# Shaping a nanobody against a molybdopterin synthase subunit

The nanobody covers a mixed surface on the sulfur carrier subunit of molybdopterin synthase from Gammaproteobacteria. Hydrophobic side chains from strands and loops make up part of this site, along with an acidic loop and a helix bearing an arginine. All structures and binding effects described here are computed, and none comes from experiment.

Target sequence: MARIVFLAAQRRFTGGCHEMHATVRDFRGVVAAVRERFPEFPESELLGCSVAIDGEIVNRPWLEPIGADSELIFVARIGAG

Starting nanobody: QVQLQESGGGLVQPGGSLRLSCAASGSIILVYNPGWYRQTPGNQRELVATIRGSGSIKYADSLKGRFTISRENAENTVYLQMNSLKPEDTAIYYCKYDIIDDDIGAVDYWGQGTQVTVSS

Predicted structure:
């Protein structure tokens, strides 16, 4: 299962949970799984994040495939820099 | 706070070699895009090489084949092996770490720079 990690900025929407696991094939599946588990997590907040996928930051992850045991870290998007 | 320490610069003859290293210390969740940049007076810093968390490497096109980046994840250290050095490689070389911090999120740090001088 993929491991989905939440940092301090995101944990206000997960009730303090640091991580979850889900079976997913792409980023859209990740967003759906997070929102199913944490219904109060706004979709706009998830889509507004950058994501580290297996150690690489992706600002627009919609086109990224997700491996069966990938690690995803949601990161509050930093402006250009 | 993260601190970067570069070493390995100096004076070398054309055709010579140098090995730069950059060690990171501090509290780090993930280093995801460490790399080397260089700067000559009056110009902006330019990419030399980066190495992704996956191990994928990007070099500036003009340096391909002469420079090799590598990393040692256990010590958060990145290396730049520079071979067949030319006078135009003379510059201040900076390491840069893109990191993920639990509180700040994505943030980058620059080293103080190390001078590389290639002259006859």

Residues are numbered sequentially along each chain, without an antibody numbering scheme. Each variant is built on the running best, initially the starting nanobody, and compared with it.

## 1. I100F/D102L

In the binder's CDR3, I100 rests against target L7, I57 and V75, while D102 forms a salt bridge with target R11 and a backbone-to-backbone hydrogen bond with A8. Replacing both makes predicted binding far weaker. No reliable pose emerges, so the effects of added bulk and lost charge cannot be separated.

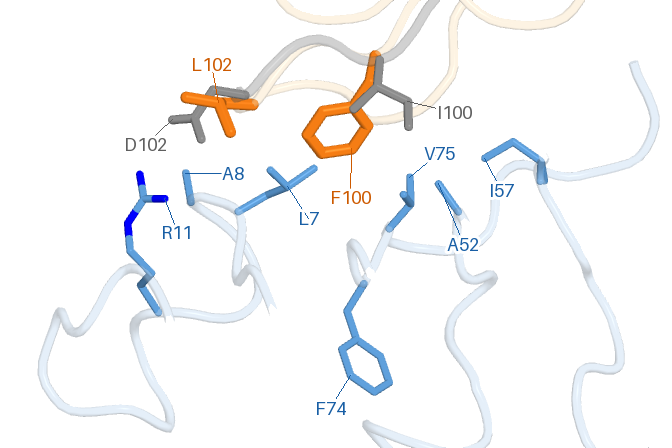
I100F/D102L laid onto the earlier pose, with old side chains gray, new ones orange and target residues, including L7, R11 and V75, blue. In every panel, a dashed line is a polar contact in that particular model; the description keeps to bonds found in a majority of the models.

## 2. R52H/D102F

Binder R52, in CDR2, lies against target E56 and pairs with its charge, much as D102 pairs with target R11. The variant is far inferior by the score and cannot be placed with confidence. Giving up both salt bridges may contribute.

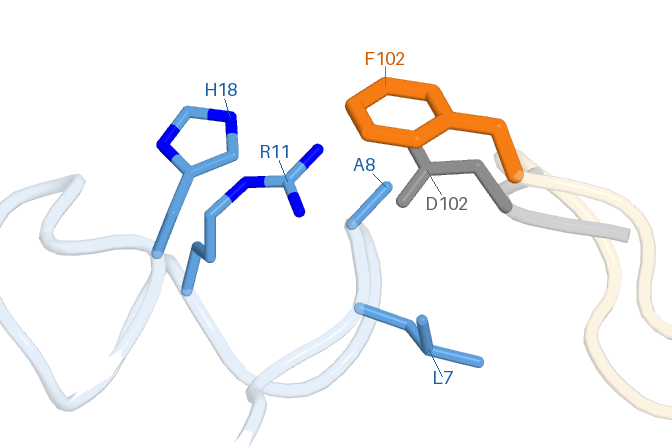
D102F laid onto the earlier pose, near target L7, A8, R11 and H18.

## 3. G53N/S54R

These small CDR2 residues only graze the target's acidic loop, G53 at D54 and G55, and S54 at D54 and E56. Predicted binding is improved, and the variant becomes the running best. Binder N53 meets target G55 and hydrogen-bonds to its backbone, while R54 lies along target E56 and bonds to the backbone of I53. Longer side chains probably fit the loop more closely, though neither substitution can claim the gain alone.

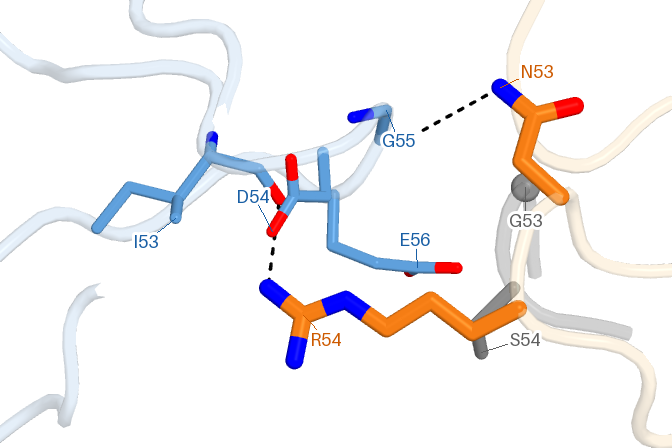
G53N/S54R beside target I53, D54, G55 and E56.

## 4. N33L

Binder N33, in CDR1, has no lasting contact with the target. Leucine here is predicted to boost binding and is carried forward. It makes no steady contact either, but binder R54 gains a salt bridge with target D54, suggesting an indirect effect on how the loops sit.

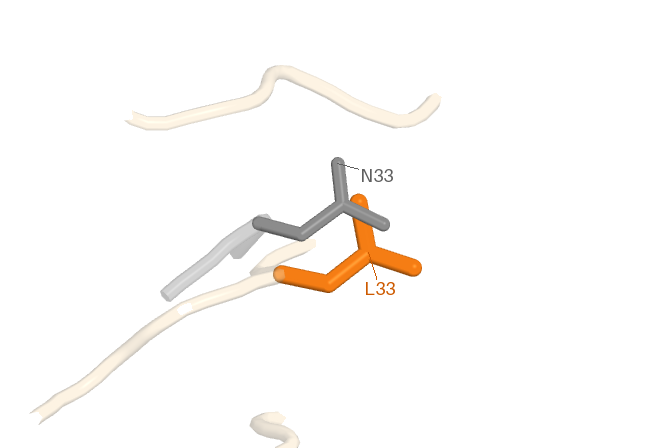
N33L, with no target residue close enough to be drawn.

## 5. L30I/D102N

CDR1's L30 sits against target G55 and I73, and binder D102 engages target A8 and R11. Predicted binding is sharply reduced, with no dependable pose. Both substitutions preserve size, so the altered branching of isoleucine, the neutrality of asparagine or both may be responsible.

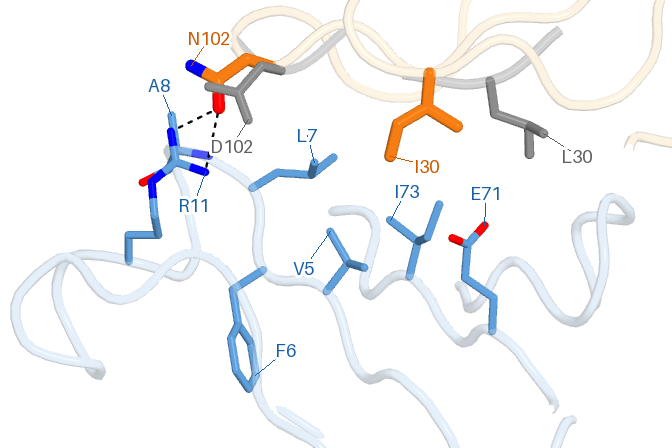
L30I/D102N with target residues including A8, R11, E71 and I73.

## 6. Y32L/D101T

Binder Y32 leans on target I57, while D101 just brushes target L7. The variant is superior by the score, and both substitutions are kept. Their own contacts are much as before, but binder D102 adds a hydrogen bond to the backbone of target A8, and binder I100 leaves target I57. A subtle resettling of CDR3 could underlie the gain.

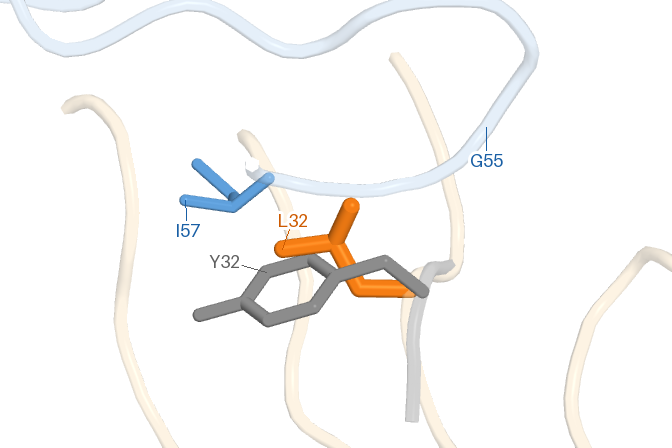
Y32L beside target G55 and I57.

## 7. N53G/T101D

Here two starting residues return, replacing N53, which hydrogen-bonds to the backbone of target G55, and T101, which skims target L7. The pair is predicted to diminish binding greatly. Binder G53 has no steady contact and D101 remains peripheral, although I100 gains packing against target L7. Glycine may loosen CDR2, or aspartate may be unwelcome beside a hydrophobic residue.

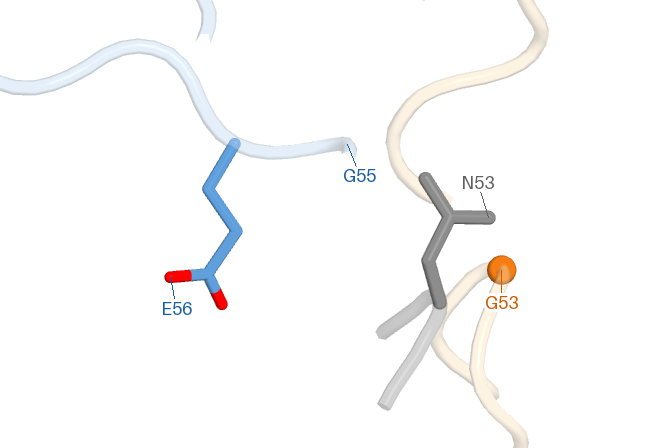
N53G near target G55 and E56.

## 8. G105L

G105 in CDR3 makes only glancing contact with target L7 and V75. With leucine, predicted binding is much weaker, even though the new side chain reaches target A76, R77 and I78. The loop may need glycine's small size or backbone freedom, and added contacts need not mean a better fit.

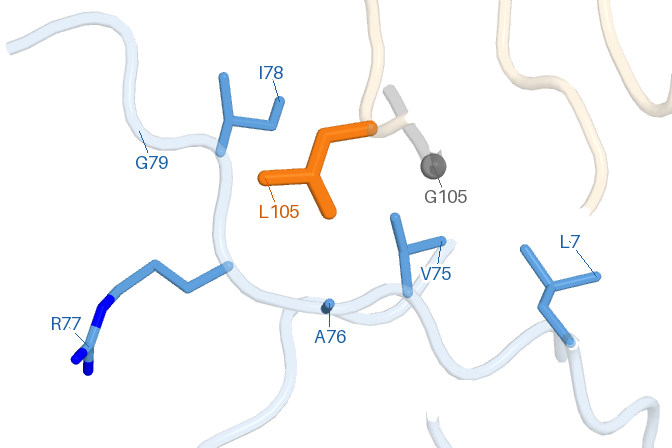
G105L with target L7 and the stretch from V75 to G79.

## 9. L32M/D102Y

Binder L32 touches target I57, and D102 holds target A8 by hydrogen bonds and R11 by a salt bridge. By the score, this variant is far inferior. Losing the carboxylate may contribute, but without a trustworthy pose the cause stays open.

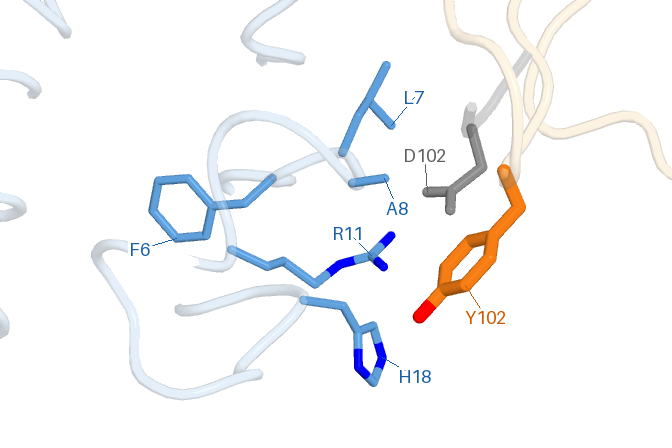
D102Y among target F6, L7, A8, R11 and H18.

## 10. L30R/D102Y

The same tyrosine now comes with arginine in place of binder L30, which contacts target G55 and I73. Predicted binding is about unchanged, so the running best stands. R30 keeps those contacts and forms a salt bridge with target E71, although it nears the like charge of target R3. Y102 retains the backbone bond to target A8 and lies against L7, A8 and H18. These gains may offset the lost pairing with target R11.

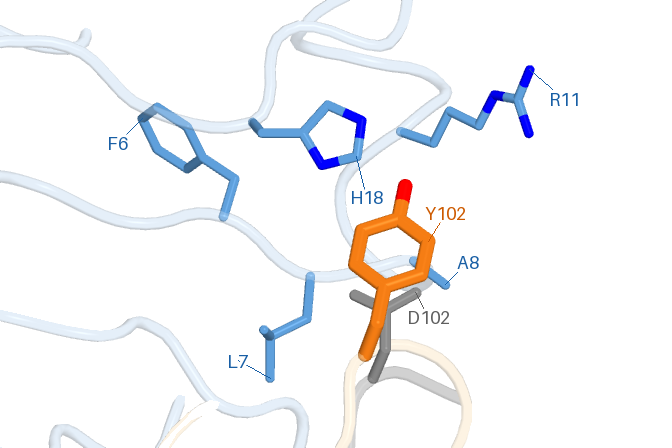
D102Y with target F6, L7, A8, R11 and H18 around it.

## 11. P34S/R52S

Binder P34 makes no steady target contact, whereas R52 packs and pairs with target E56. The variant is about level by the score and is not retained. Neither serine engages the target, and binder N53 loses its hydrogen bond to target G55. The R52 salt bridge appears dispensable, unless P34S masks its loss.

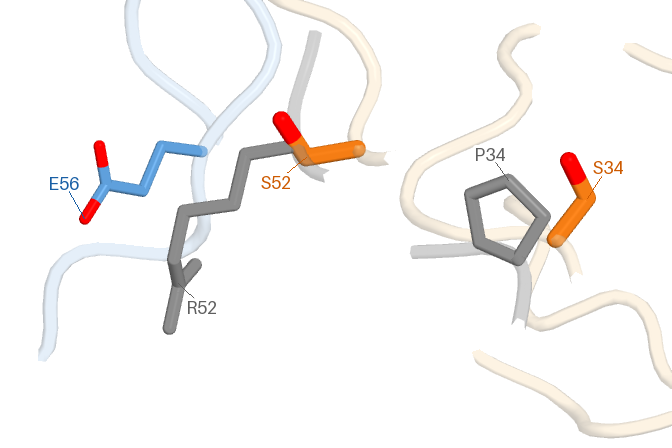
P34S/R52S with target E56.

## 12. P34S/A106E

The substitution at noncontacting P34 is now paired with one at CDR3's A106, which grazes target V75 and I78. Predicted binding is stronger, making this the running best. S34 has no steady contact, and E106 only brushes target I57 and V75. Binder R54 takes over from R52 in the salt bridge with target E56, and N53 loses its hydrogen bond to target G55. These contacts do not clearly explain the gain.

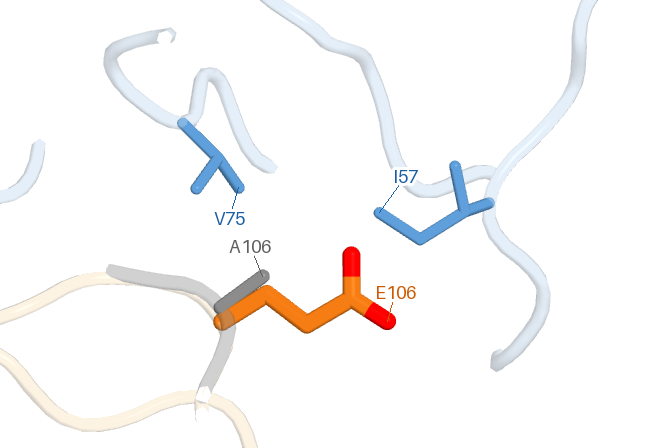
A106E near target I57 and V75.

## 13. L30N/D102Y

Asparagine replaces binder L30 at target G55 and I73, and tyrosine replaces D102 at target A8 and R11. Predicted binding is greatly reduced, and the pose is uncertain. Short, neutral asparagine cannot form arginine's salt bridge with target E71, which may leave the loss of D102 uncompensated.

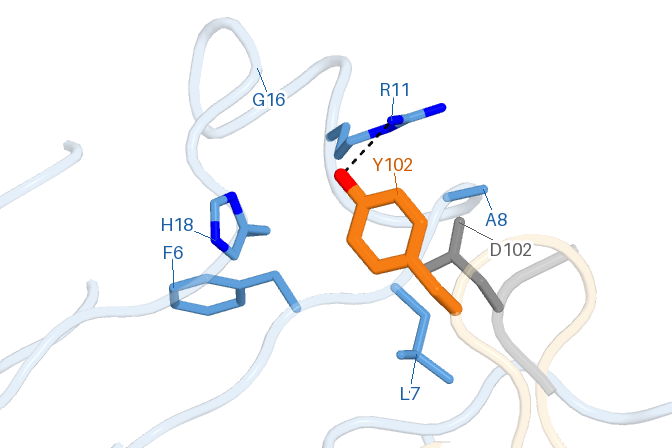
D102Y near target residues including L7, A8, R11 and H18.

## 14. N53D/D102W

Binder N53 rests on target G55, and D102 bonds with target A8 and R11. This pair is predicted to diminish binding severely, leaving no convincing pose. Plausible causes are a negative charge beside the acidic loop and a bulky ring in place of the carboxylate.

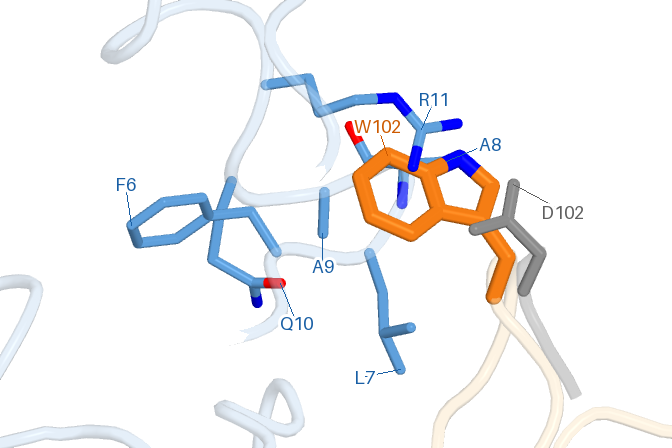
D102W laid onto the earlier pose, beside target F6 through R11.

## 15. V31I

CDR1's V31 has no persistent target contact. With isoleucine, predicted binding is essentially unchanged, and valine stays. The extra carbon finds no target partner, which probably explains the indifference.

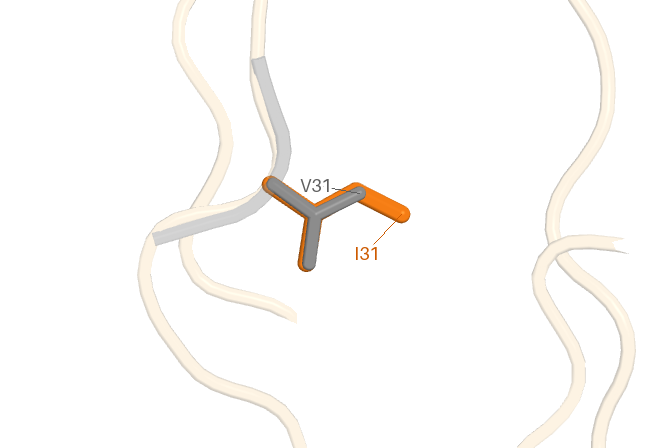
V31I, with no target residue near enough to show.

## 16. N53A/D108S

Binder N53 lies against target G55, while D108 in CDR3 has no steady partner on the target. The variant is comparable by the score and is not adopted. A53 still meets target G55, and S108 remains unengaged. A methyl group seems sufficient at binder position 53 in this setting.

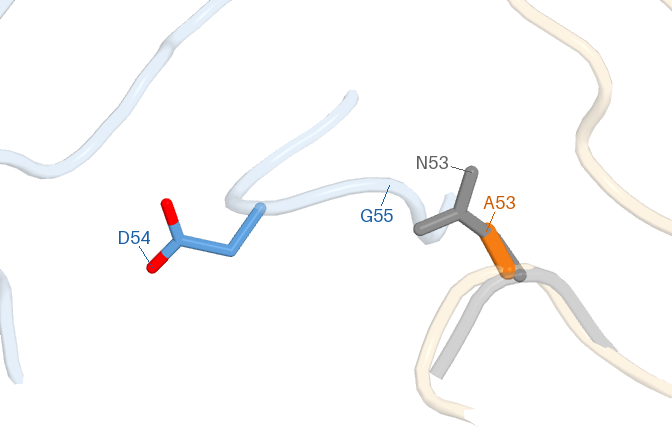
N53A beside target D54 and G55.

## 17. L30H/R54H

Binder L30 covers target G55 and I73, while R54 hydrogen-bonds to the backbone of target I53 and D54 and pairs with E56. Predicted binding is far weaker. Both histidines make only faint contact, binder N53 leaves target G55, and binder I100 leaves target V75, although L32 gains contact with target G55. The rings may fit poorly enough to unsettle the wider interface.

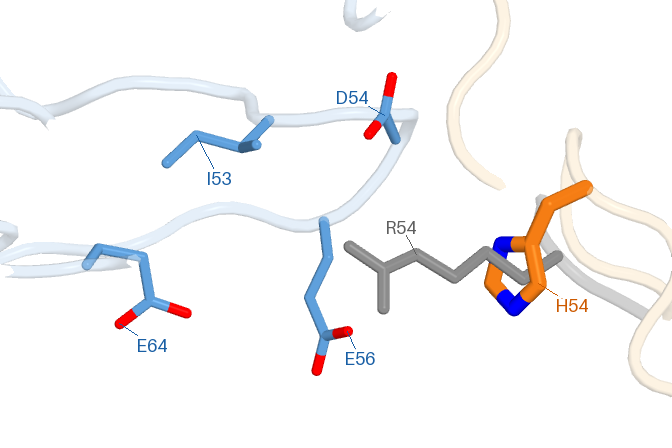
R54H with target I53, D54, E56 and E64.

## 18. D102M

Binder D102, the partner of target A8 and R11, now changes alone. The variant is inferior by the score. Methionine keeps the backbone-to-backbone bond with target A8, and both it and I100 pack against target L7, but the salt bridge and the additional hydrogen bond disappear. That packing apparently does not repay the lost polar interactions.

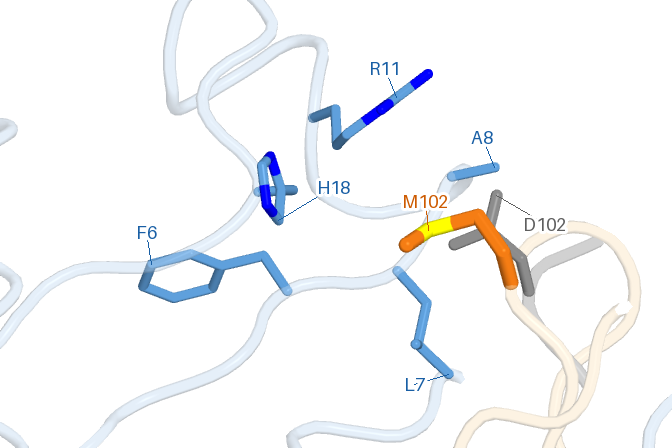
D102M among target F6, L7, A8, R11 and H18.

## 19. I29V/R54S

CDR1's I29 contacts target L7, and binder R54 engages target I53, D54 and E56. Predicted binding is roughly unchanged, and the running best remains. V29 still reaches target L7, S54 only skims target E56, and D102 loses its additional bond to target A8. The contacts do not explain this tolerance, but it suggests that R54 is less essential than it looks.

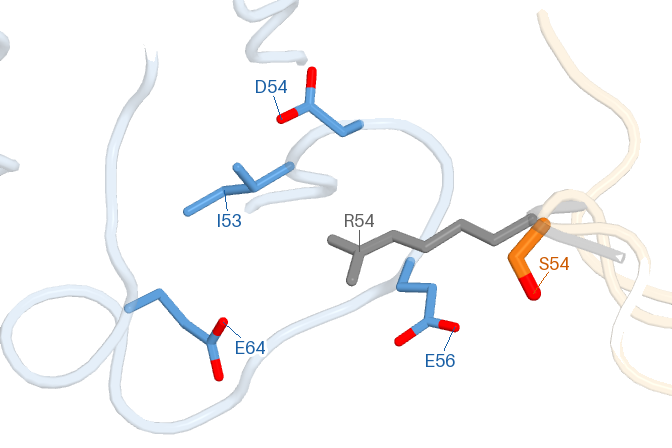
R54S near target I53, D54, E56 and E64.

## The best design and what the target wants

The best design is variant 12, which carries Y32L/N33L/P34S/G53N/S54R/D101T/A106E. It is far superior to the start by the score, and its interface is predicted with confidence.

Final sequence: QVQLQESGGGLVQPGGSLRLSCAASGSIILVLLSGWYRQTPGNQRELVATIRNRGSIKYADSLKGRFTISRENAENTVYLQMNSLKPEDTAIYYCKYDIITDDIGEVDYWGQGTQVTVSS

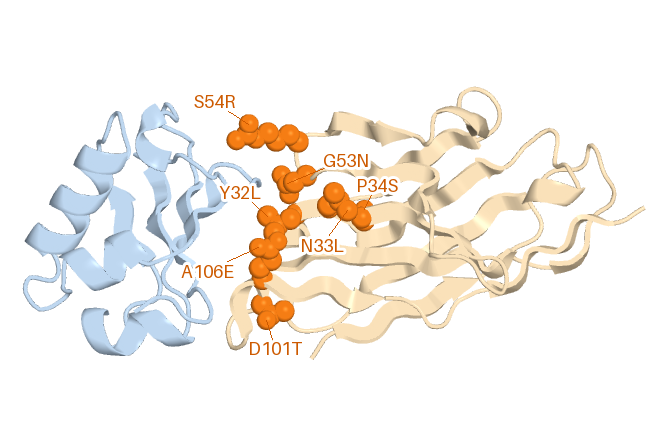
The whole final complex, with the target pale blue, the binder pale orange and side chains that differ from the start as orange spheres.

The predictions favor aspartate at binder position 102, where it meets the backbone of target A8 and the charge of R11. Every variant replacing it has weaker predicted binding except L30R/D102Y, which only draws level.

They also favor aliphatic side chains over the hydrophobic surface: isoleucine or valine at binder position 29 for target L7, leucine at 30 for G55 and I73, leucine at 32 for I57, and isoleucine at 100 for V75. Much of this evidence comes from paired substitutions, so individual shares are uncertain.

At the target's acidic loop, the favored design uses binder N53 and R54, though variants with alanine at 53 or serine at 54 hold level. Away from the main contacts, the predictions favor binder L33 and the pair S34 and E106.

The substitutions to avoid, by these predictions, are those that remove the charge at binder position 102, put a bulky leucine in place of G105, restore G53 together with D101, or place histidines at both 30 and 54.